Biochemist: What surface of the target does this antibody Fv cover?

Structural biologist: A patch of strands, neighbouring helices and loops on an archaeal ParE, the toxin of the type II toxin-antitoxin system parDE. Every structure here is model-generated, and every binding effect is predicted from those structures, not measured.

Biochemist: The target sequence is: MTYKAFFTPTFEKQLKQAKKKDKTLSDRLKKSIKKVCENHEAGKPLKHDLKGTRRIHLNPFVLVYSIEGETVAFHYYEHHDKAY

The starting Fv is: VH: DVQLQESGPSLVKPSQTLSLTCSVTGDTTWYAYRSWIRKFPGNRLEYMGYVWYLGSTYYNPSLKSRISITRDTSKNQYYLDLNSVTTEDTATYYCANNNDGYWGQGTLVTVSA VL: DIVLTQSPATLSVTPGNSVSLSCRASQSVGNYLHWYQQKSHESPRLLIKFASTLQSGIPSRFSGSGSGTDFTLSINSVETEDFGMYFCQQSYTKPDTFGGGTKLEIK

This is the structural model for those sequences.
């Protein structure tokens, strides 16, 4: 079942920046977002987060999201050296 | 600023298909959900469904066999088709962006013989 | 479907006084509860998103609180422009659903 995406203010800023500066990253982000909304368990749970936060790899980045009802809340992406 | 505008017929006969267009300006975001919501006489609101810029759709199960929501990204428009209407479908129809809460002005559609 | 029950149905208030409007969900919606205002012949306007986040451009006299099943919209020092309909919407579980509304009218 496809869940609806919600983007935090942080992630919205990151998306707008990527769209302006890095079309390849922007396109990869779109693809990953669609993939997660189609299969919200595609990412792995963070080891130390019991709130259902998950991550999916987007080398060299990690995209962090959570499942809230029937919504995927996308929080941010960051270089994998800084991920949880 | 984001602006949404509904257009289409104000009168539709029973058993016909109600077709509406939403034209969106001022919003270039690809992650928006384009929704249709209707308000019945007596102020009851019903969420009809959405189409996502990336193509996925959702239809309220109460309408699933009759509803289709499509989009034309090159025109920044999206569309509602509601088949086999009855007088119970008389309502004000709104298009809306789920992400930021902007709604169009609404268009009253009356279903009458 | 999640049922949202708004109370009171009508609230009469003298401008300058403060009011609170209630929205109760039939099951938890977390903080996925949003408040709209709709004046006569106008489109709905988003006031509060995610229970308590004030939408950009909305006067600070509006505030929201609550989580789970019980939610409140507060208007501090009501102004004449605030009269109209107020409704809540949940976006936690599909389909999104709306409350029946509270009419805020001049006393």
């Amino acid at each position: 079942m496809t869940y609806k995406a919600f983007f935090t203010p942080t992630f919205e800023k990151q998306l707008k920046q990527a769209k302006k500066k890095d079309k390849t990253l922007s396109d990869r982000l779109k693809k990953s977002i669609k993939k997660v909304c189609e299969n919200h368990e595609a990412g792995k749970p963070l080891k130390h987060d019991l709130k259902g936060t998950r991550r999916i790899h987007l080398n060299p980045f990690v995209l962090v999201y959570s499942i809230e009802g029937e919504t995927v809340a996308f929080h941010y992406y960051e270089h994998h050296d800084k991920a949880y | 600023d984001v602006q949404l505008q509904e257009s289409g017929p104000s009168l539709v006969k029973p058993s016909q298909t109600l077709s509406l267009t939403c034209s969106v300006t001022g919003d270039t975001t690809w992650y928006a959900y384009r929704s249709w919501i209707r308000k019945f006489p007596g102020n009851r609101l019903e969420y009809m469904g959405y189409v996502w810029y990336l193509g996925s759709t959702y239809y309220n199960p109460s309408l699933k066999s009759r509803i289709s929501i499509t989009r034309d990204t090159s025109k920044n428009q999206y569309y509602l088709d509601l088949n086999s209407v009855t007088t119970e479908d008389t309502a004000t129809y709104y298009c809306a962006n789920n992400n930021d809460g902007y709604w169009g002005q609404g268009t009253l559609v009356t279903v009458s013989a | 479907d999640i049922v949202l029950t708004q109370s009171p149905a009508t609230l009469s208030v003298t401008p300058g006084n403060s009011v609170s409007l209630s929205c109760r969900a039939s099951q938890s919606v977390g903080n996925y509860l949003h408040w709209y205002q709709q004046k006569s012949h106008e489109s709905p306007r988003l006031l509060i998103k995610f229970a308590s986040t004030l939408q950009s451009g909305i006067p600070s006299r509006f505030s929201g609180s609550g989580s789970g099943t019980d939610f409140t919209l507060s208007i501090n020092s009501v102004e004449t422009e605030d009269f109209g309909m107020y409704f809540c919407q949940q976006s936690y579980t599909k389909p999104d659903t709306f409350g029946g509304g509270t009419k805020l009218e001049i006393k």

Numbering is sequential along each chain. Binder residues carry VH or VL, and the rest belong to the target. Would VH Y31T help or hurt the interaction?

Structural biologist: Hurt, by prediction. It trades an aromatic ring in CDR-H1 for a small polar group. Neither the start nor this mutant docks reliably, so contacts can't explain the drop.

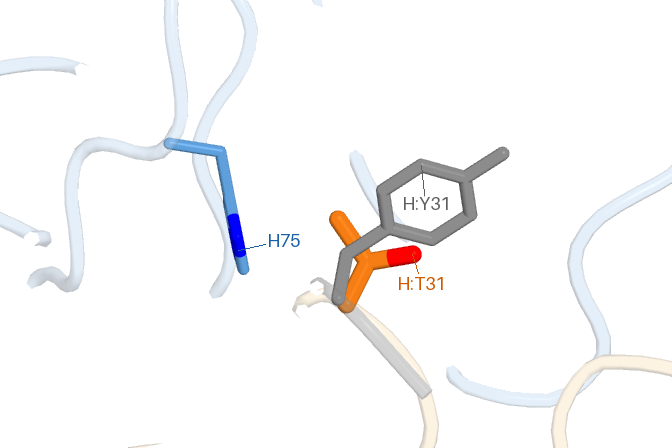
VH Y31T near target H75, with the old binder laid onto the new pose, the old side chain gray, the new orange and the target blue. Each close-up shows one of several predicted models, with close polar atoms joined by dashes; the discussion ignores those that don't recur across predictions.

Biochemist: Would VH Y50N hurt how the binder sticks?

Structural biologist: Yes, it's predicted to hurt. A short amide replaces a ring in CDR-H2, but the placement remains too uncertain to assign contacts.

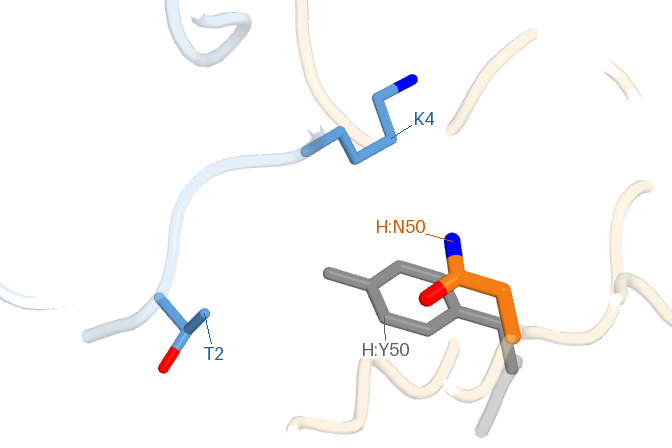
VH Y50N with target T2 and K4.

Biochemist: Is VH Y50Q an upgrade or a downgrade?

Structural biologist: A predicted downgrade. The longer amide also gives no trustworthy pose, so tyrosine stays.

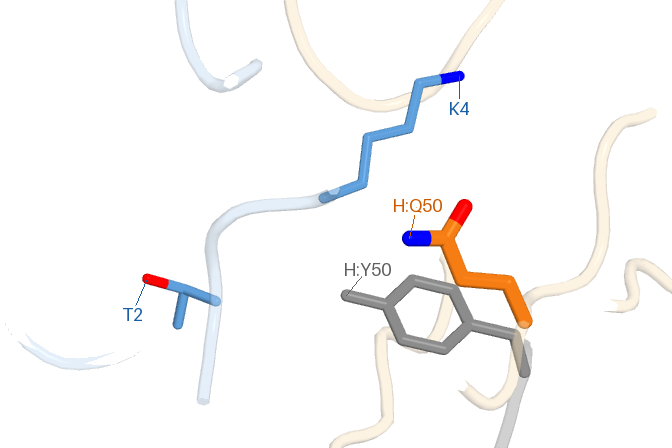
VH Y50Q with target T2 and K4.

Biochemist: Would VL K94L help or hurt?

Structural biologist: Neither, really, in the model. This CDR-L3 leucine hydrogen-bonds to E70 through its backbone, which needs no particular side chain. The start remains the working design.

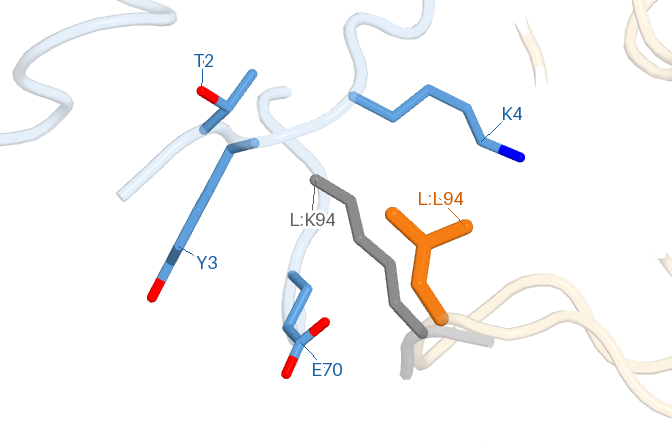
VL K94L with target T2, Y3, K4 and E70.

Biochemist: Would VH Y31K weaken binding?

Structural biologist: Yes, it's expected to. A flexible, charged chain replaces the ring, again without a dependable pose to interpret.

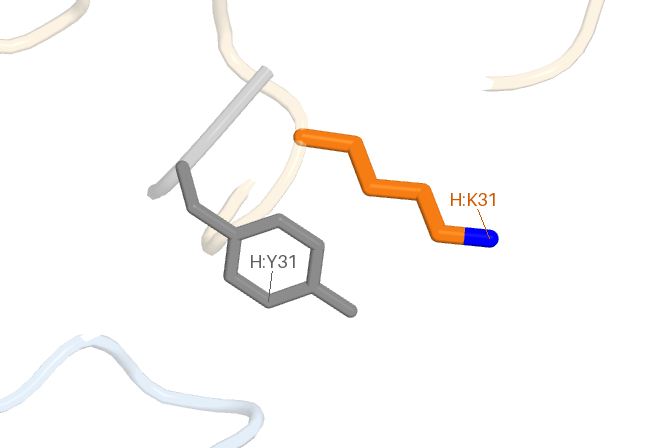
VH Y31K, with the old binder laid onto the new pose and no target residue close enough to draw.

Biochemist: For binding, is VH Y31W an upgrade or a downgrade?

Structural biologist: A predicted upgrade, and it becomes the working design. Where tyrosine has no settled position, tryptophan nestles against F7, E12, L15 and K16, and hydrogen-bonds to E12. Its indole offers both a broad nonpolar face and an NH donor. Since threonine and lysine fare worse than tyrosine, I infer that this site between strand and helix rewards a large aromatic surface.

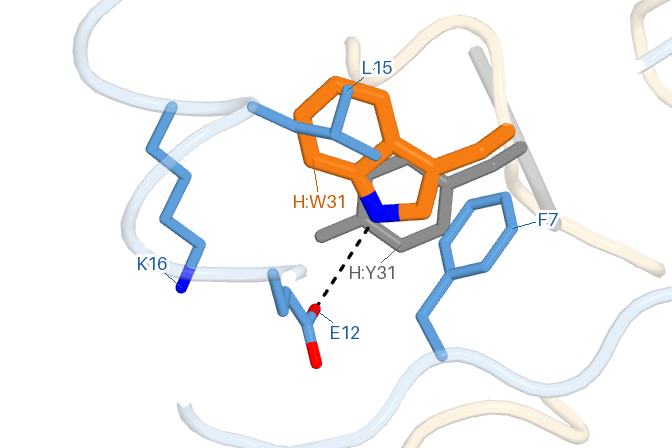
VH Y31W with target F7, E12, L15 and K16.

Biochemist: Would adding VH L54D help or hurt?

Structural biologist: It should help, so it is carried forward. The CDR-H2 leucine rests on K30, whereas aspartate lies against K34 and forms a salt bridge with it. VH Y53 takes over K30, packing there and hydrogen-bonding to its backbone. These gains apparently outweigh the nearby negative charge of E38 and the loss of hydrogen bonds between VH W31 and E12 and between the VL Y92 and E70 backbones.

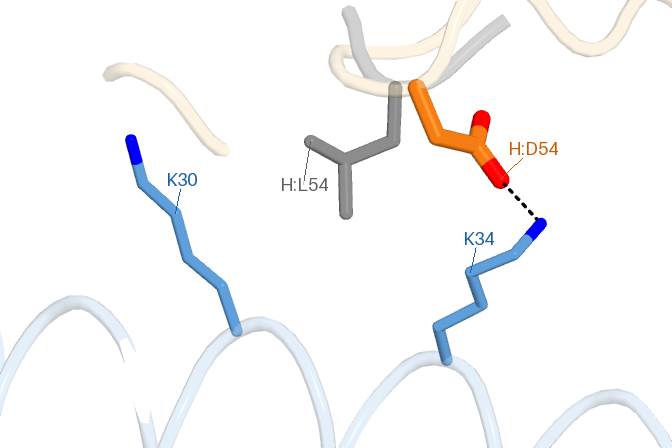
VH L54D with target K30 and K34.

Biochemist: Would VH S56T hurt the binder's grip?

Structural biologist: No, likely no real effect in the model. Neither side chain keeps steady contact with the target from this CDR-H2 position. The backbone bond between VL Y92 and E70 returns, but serine stays.

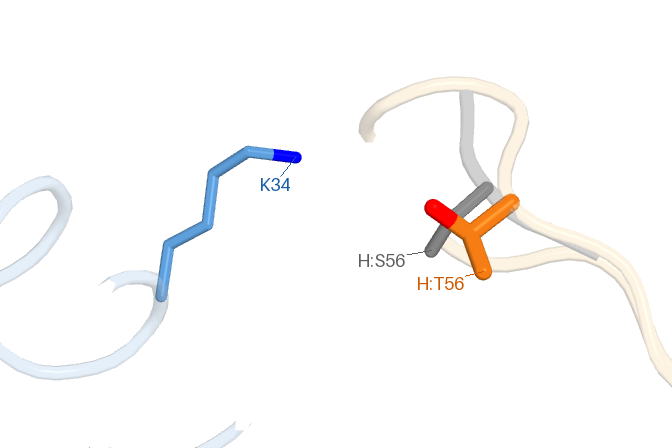
VH S56T with target K34.

Biochemist: Is the VH Y53D mutant a step up or down?

Structural biologist: Down, as computed. The CDR-H2 tyrosine's packing and backbone hydrogen bond at K30 give way to salt bridges with K30 and K34. VH W52 shifts from A5 and C37 to K34, and VL Y32 loses its hydrogen bond to E68. Charges pay a price for shedding water, so the new bridges may not repay the lost fit.

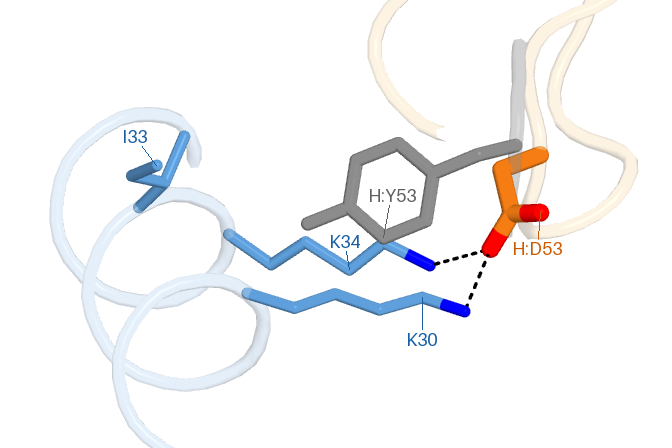
VH Y53D with target K30, I33 and K34.

Biochemist: Would VL K94Q help or hurt the interaction?

Structural biologist: Help, the prediction says, and it joins the working design. Lysine hydrogen-bonds to the T2 backbone, while glutamine lies against K4. Removing a positive charge near K4 may contribute, but leucine does that too without benefit. Perhaps the position prefers something neutral yet polar, though the two swaps sit in different backgrounds.

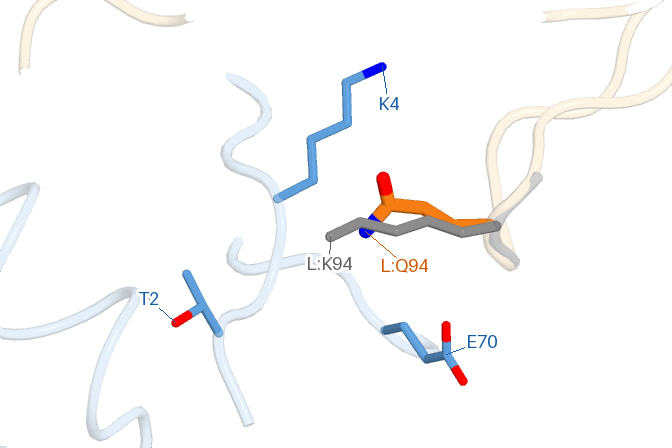
VL K94Q with target T2, K4 and E70.

Biochemist: Would VH Y33R hurt how it sticks?

Structural biologist: Yes, it's predicted to hurt badly. Arginine keeps this CDR-H1 tyrosine's contact with K4 and its hydrogen bond to the A5 backbone, so the local contacts don't explain it. Elsewhere, the salt bridge from VH D54 to K34 disappears, as does the packing of VH Y50 on K4 and VL Y92 on G69. New contacts, including a salt bridge from VL K49 to E12, evidently don't compensate.

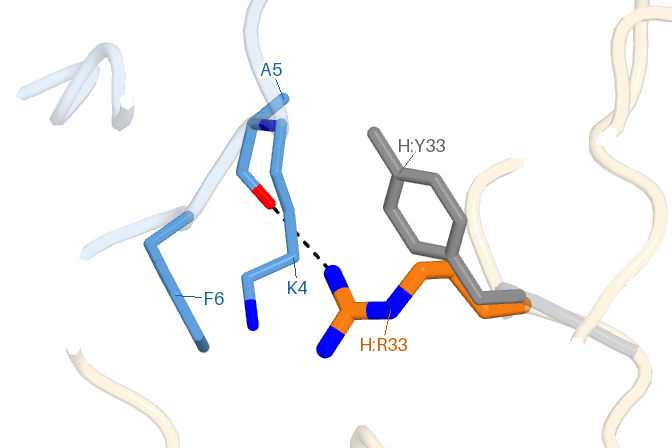
VH Y33R with target K4, A5 and F6.

Biochemist: Is VH Y33K an upgrade or a downgrade?

Structural biologist: A modelled downgrade. Lysine holds the A5 backbone bond but no longer lies against K4. Again VL K49 gains its salt bridge while VH D54 loses its own. Both mutants suggest that replacing the ring with a positive charge beside K4 unsettles the wider interface.

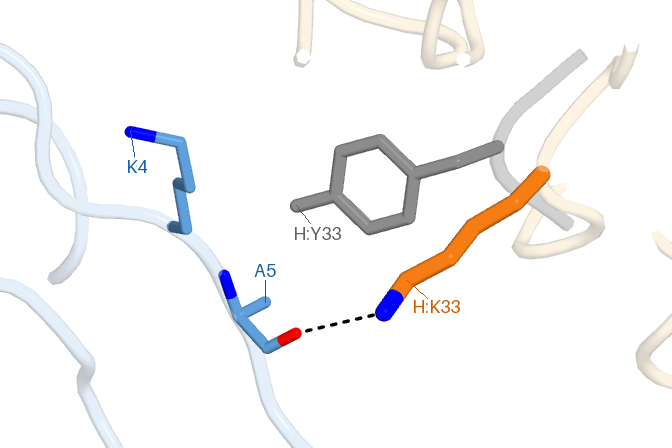
VH Y33K with target K4 and A5.

Biochemist: Would VH D100K help or hurt?

Structural biologist: It's expected to help, and it is kept. The CDR-H3 aspartate sits close to E12, negative against negative, and lysine turns that into a salt bridge, probably the main benefit. VH W52 and VH S56 also pick up K34, and the VL S91 backbone bonds to T71, although VH Y53 gives up a hydrogen bond to the K34 backbone.

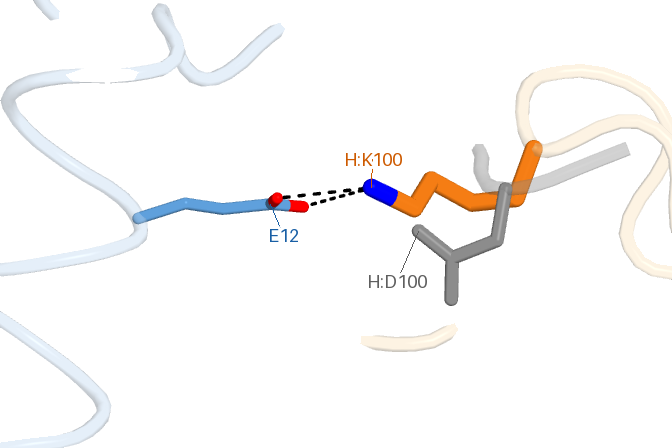
VH D100K with target E12.

Biochemist: Would VH Y50D weaken the interaction?

Structural biologist: No, little change is predicted. Tyrosine leans on K4, whereas aspartate forms a salt bridge with it and VL Q94 adds a hydrogen bond to it. A ring along the lysine and a charge at its tip seem roughly interchangeable here, and the earlier amides offer neither. The working design keeps tyrosine.

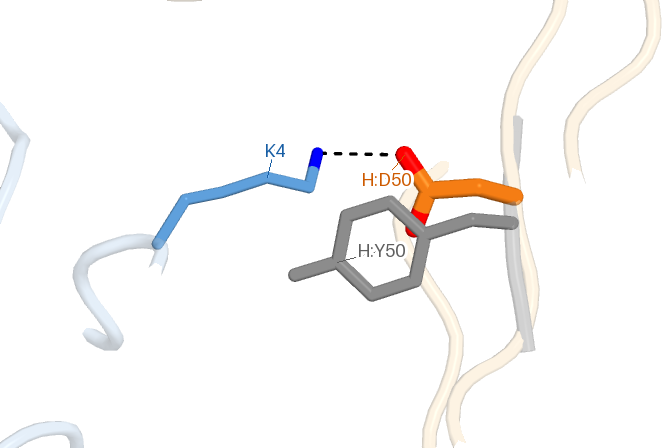
VH Y50D with target K4.

Biochemist: Is VH W30V + VL F50W an upgrade or a downgrade?

Structural biologist: A large predicted downgrade. In the working design, VH W30 in CDR-H1 lies across L15, K30 and I33, and VL F50 in CDR-L2 meets F6. The mutant has no reliable placement at all. Valine may leave a gap, or the new tryptophan may crowd F6, but the swaps can't be judged separately.

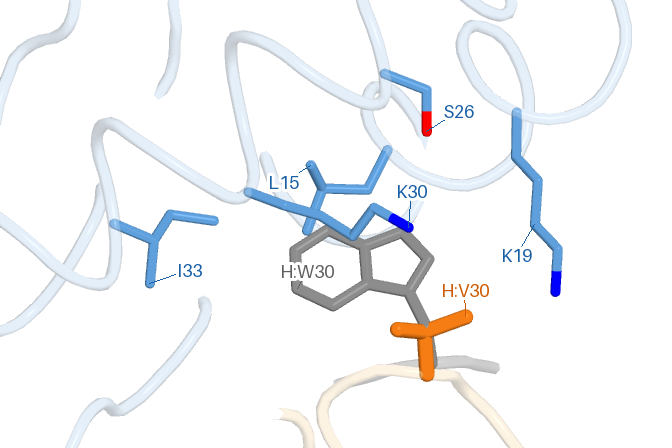
VH W30V with target L15, K19, S26, K30 and I33.

Biochemist: Would VH N99Q + VL F50L help or hurt?

Structural biologist: Help, by prediction, and both are kept. In CDR-H3, asparagine only grazes K4, while glutamine, one methylene longer, hydrogen-bonds to the A5 backbone. Leucine preserves the contact with F6. VH Y47 in the framework gains a hydrogen bond to K4, and VL Y32 moves from T71 to F6. Neither swap can take the credit alone.

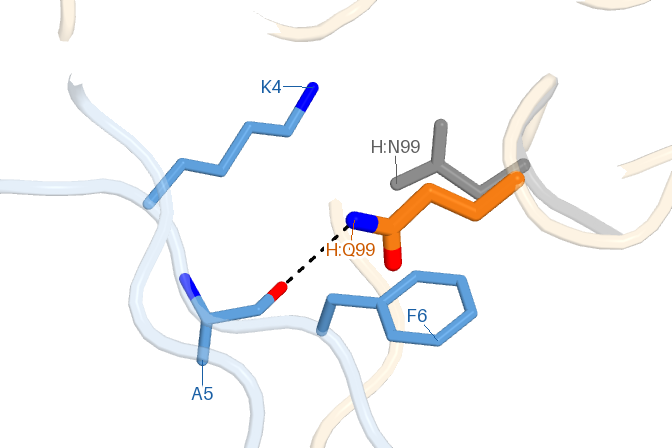
VH N99Q with target K4, A5 and F6.

Biochemist: Which design comes out best overall?

Structural biologist: The one with VH Y31W + VH L54D + VH N99Q + VH D100K + VL F50L + VL K94Q. It is predicted to bind far better than the start, with a confidently modelled interface. Its sequence is: VH: DVQLQESGPSLVKPSQTLSLTCSVTGDTTWWAYRSWIRKFPGNRLEYMGYVWYDGSTYYNPSLKSRISITRDTSKNQYYLDLNSVTTEDTATYYCANNQKGYWGQGTLVTVSA VL: DIVLTQSPATLSVTPGNSVSLSCRASQSVGNYLHWYQQKSHESPRLLIKLASTLQSGIPSRFSGSGSGTDFTLSINSVETEDFGMYFCQQSYTQPDTFGGGTKLEIK

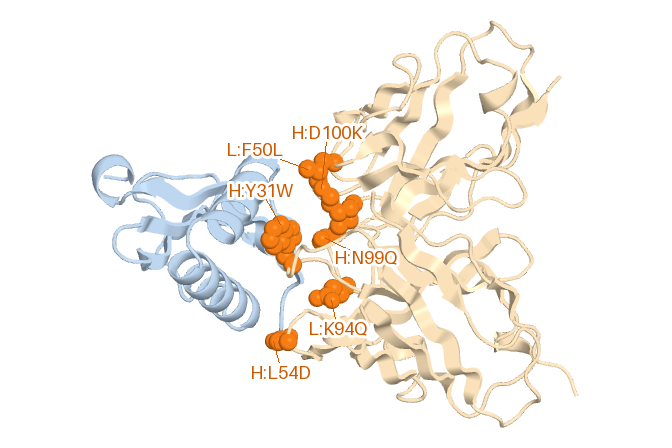
The whole final complex, with the target pale blue, the binder pale orange and side chains that differ from the start as orange spheres.

Biochemist: So what does this target want from a binder?

Structural biologist: The predictions favor an aromatic core: VH W31 against F7, E12, L15 and K16, VH W30 and VH Y53 along K30, VH W52 between A5 and K34, and VH Y33 and VH Y50 on K4. Around it they favor matched charges, with VH D54 facing K34, VH K100 facing E12 and VL D96 facing K4. Neutral polar side chains reach the target's backbone, VH Y33 and VH Q99 at A5 and VL Q94 at T2, while VL L50 supplies enough nonpolar surface for F6.

They disfavor an acid beside E12, a positive charge in place of VH Y33, small or charged replacements for VH W31, and amides in place of VH Y50. They also caution against trading a well-seated ring for salt bridges, which only breaks even at VH Y50 and loses ground at VH Y53.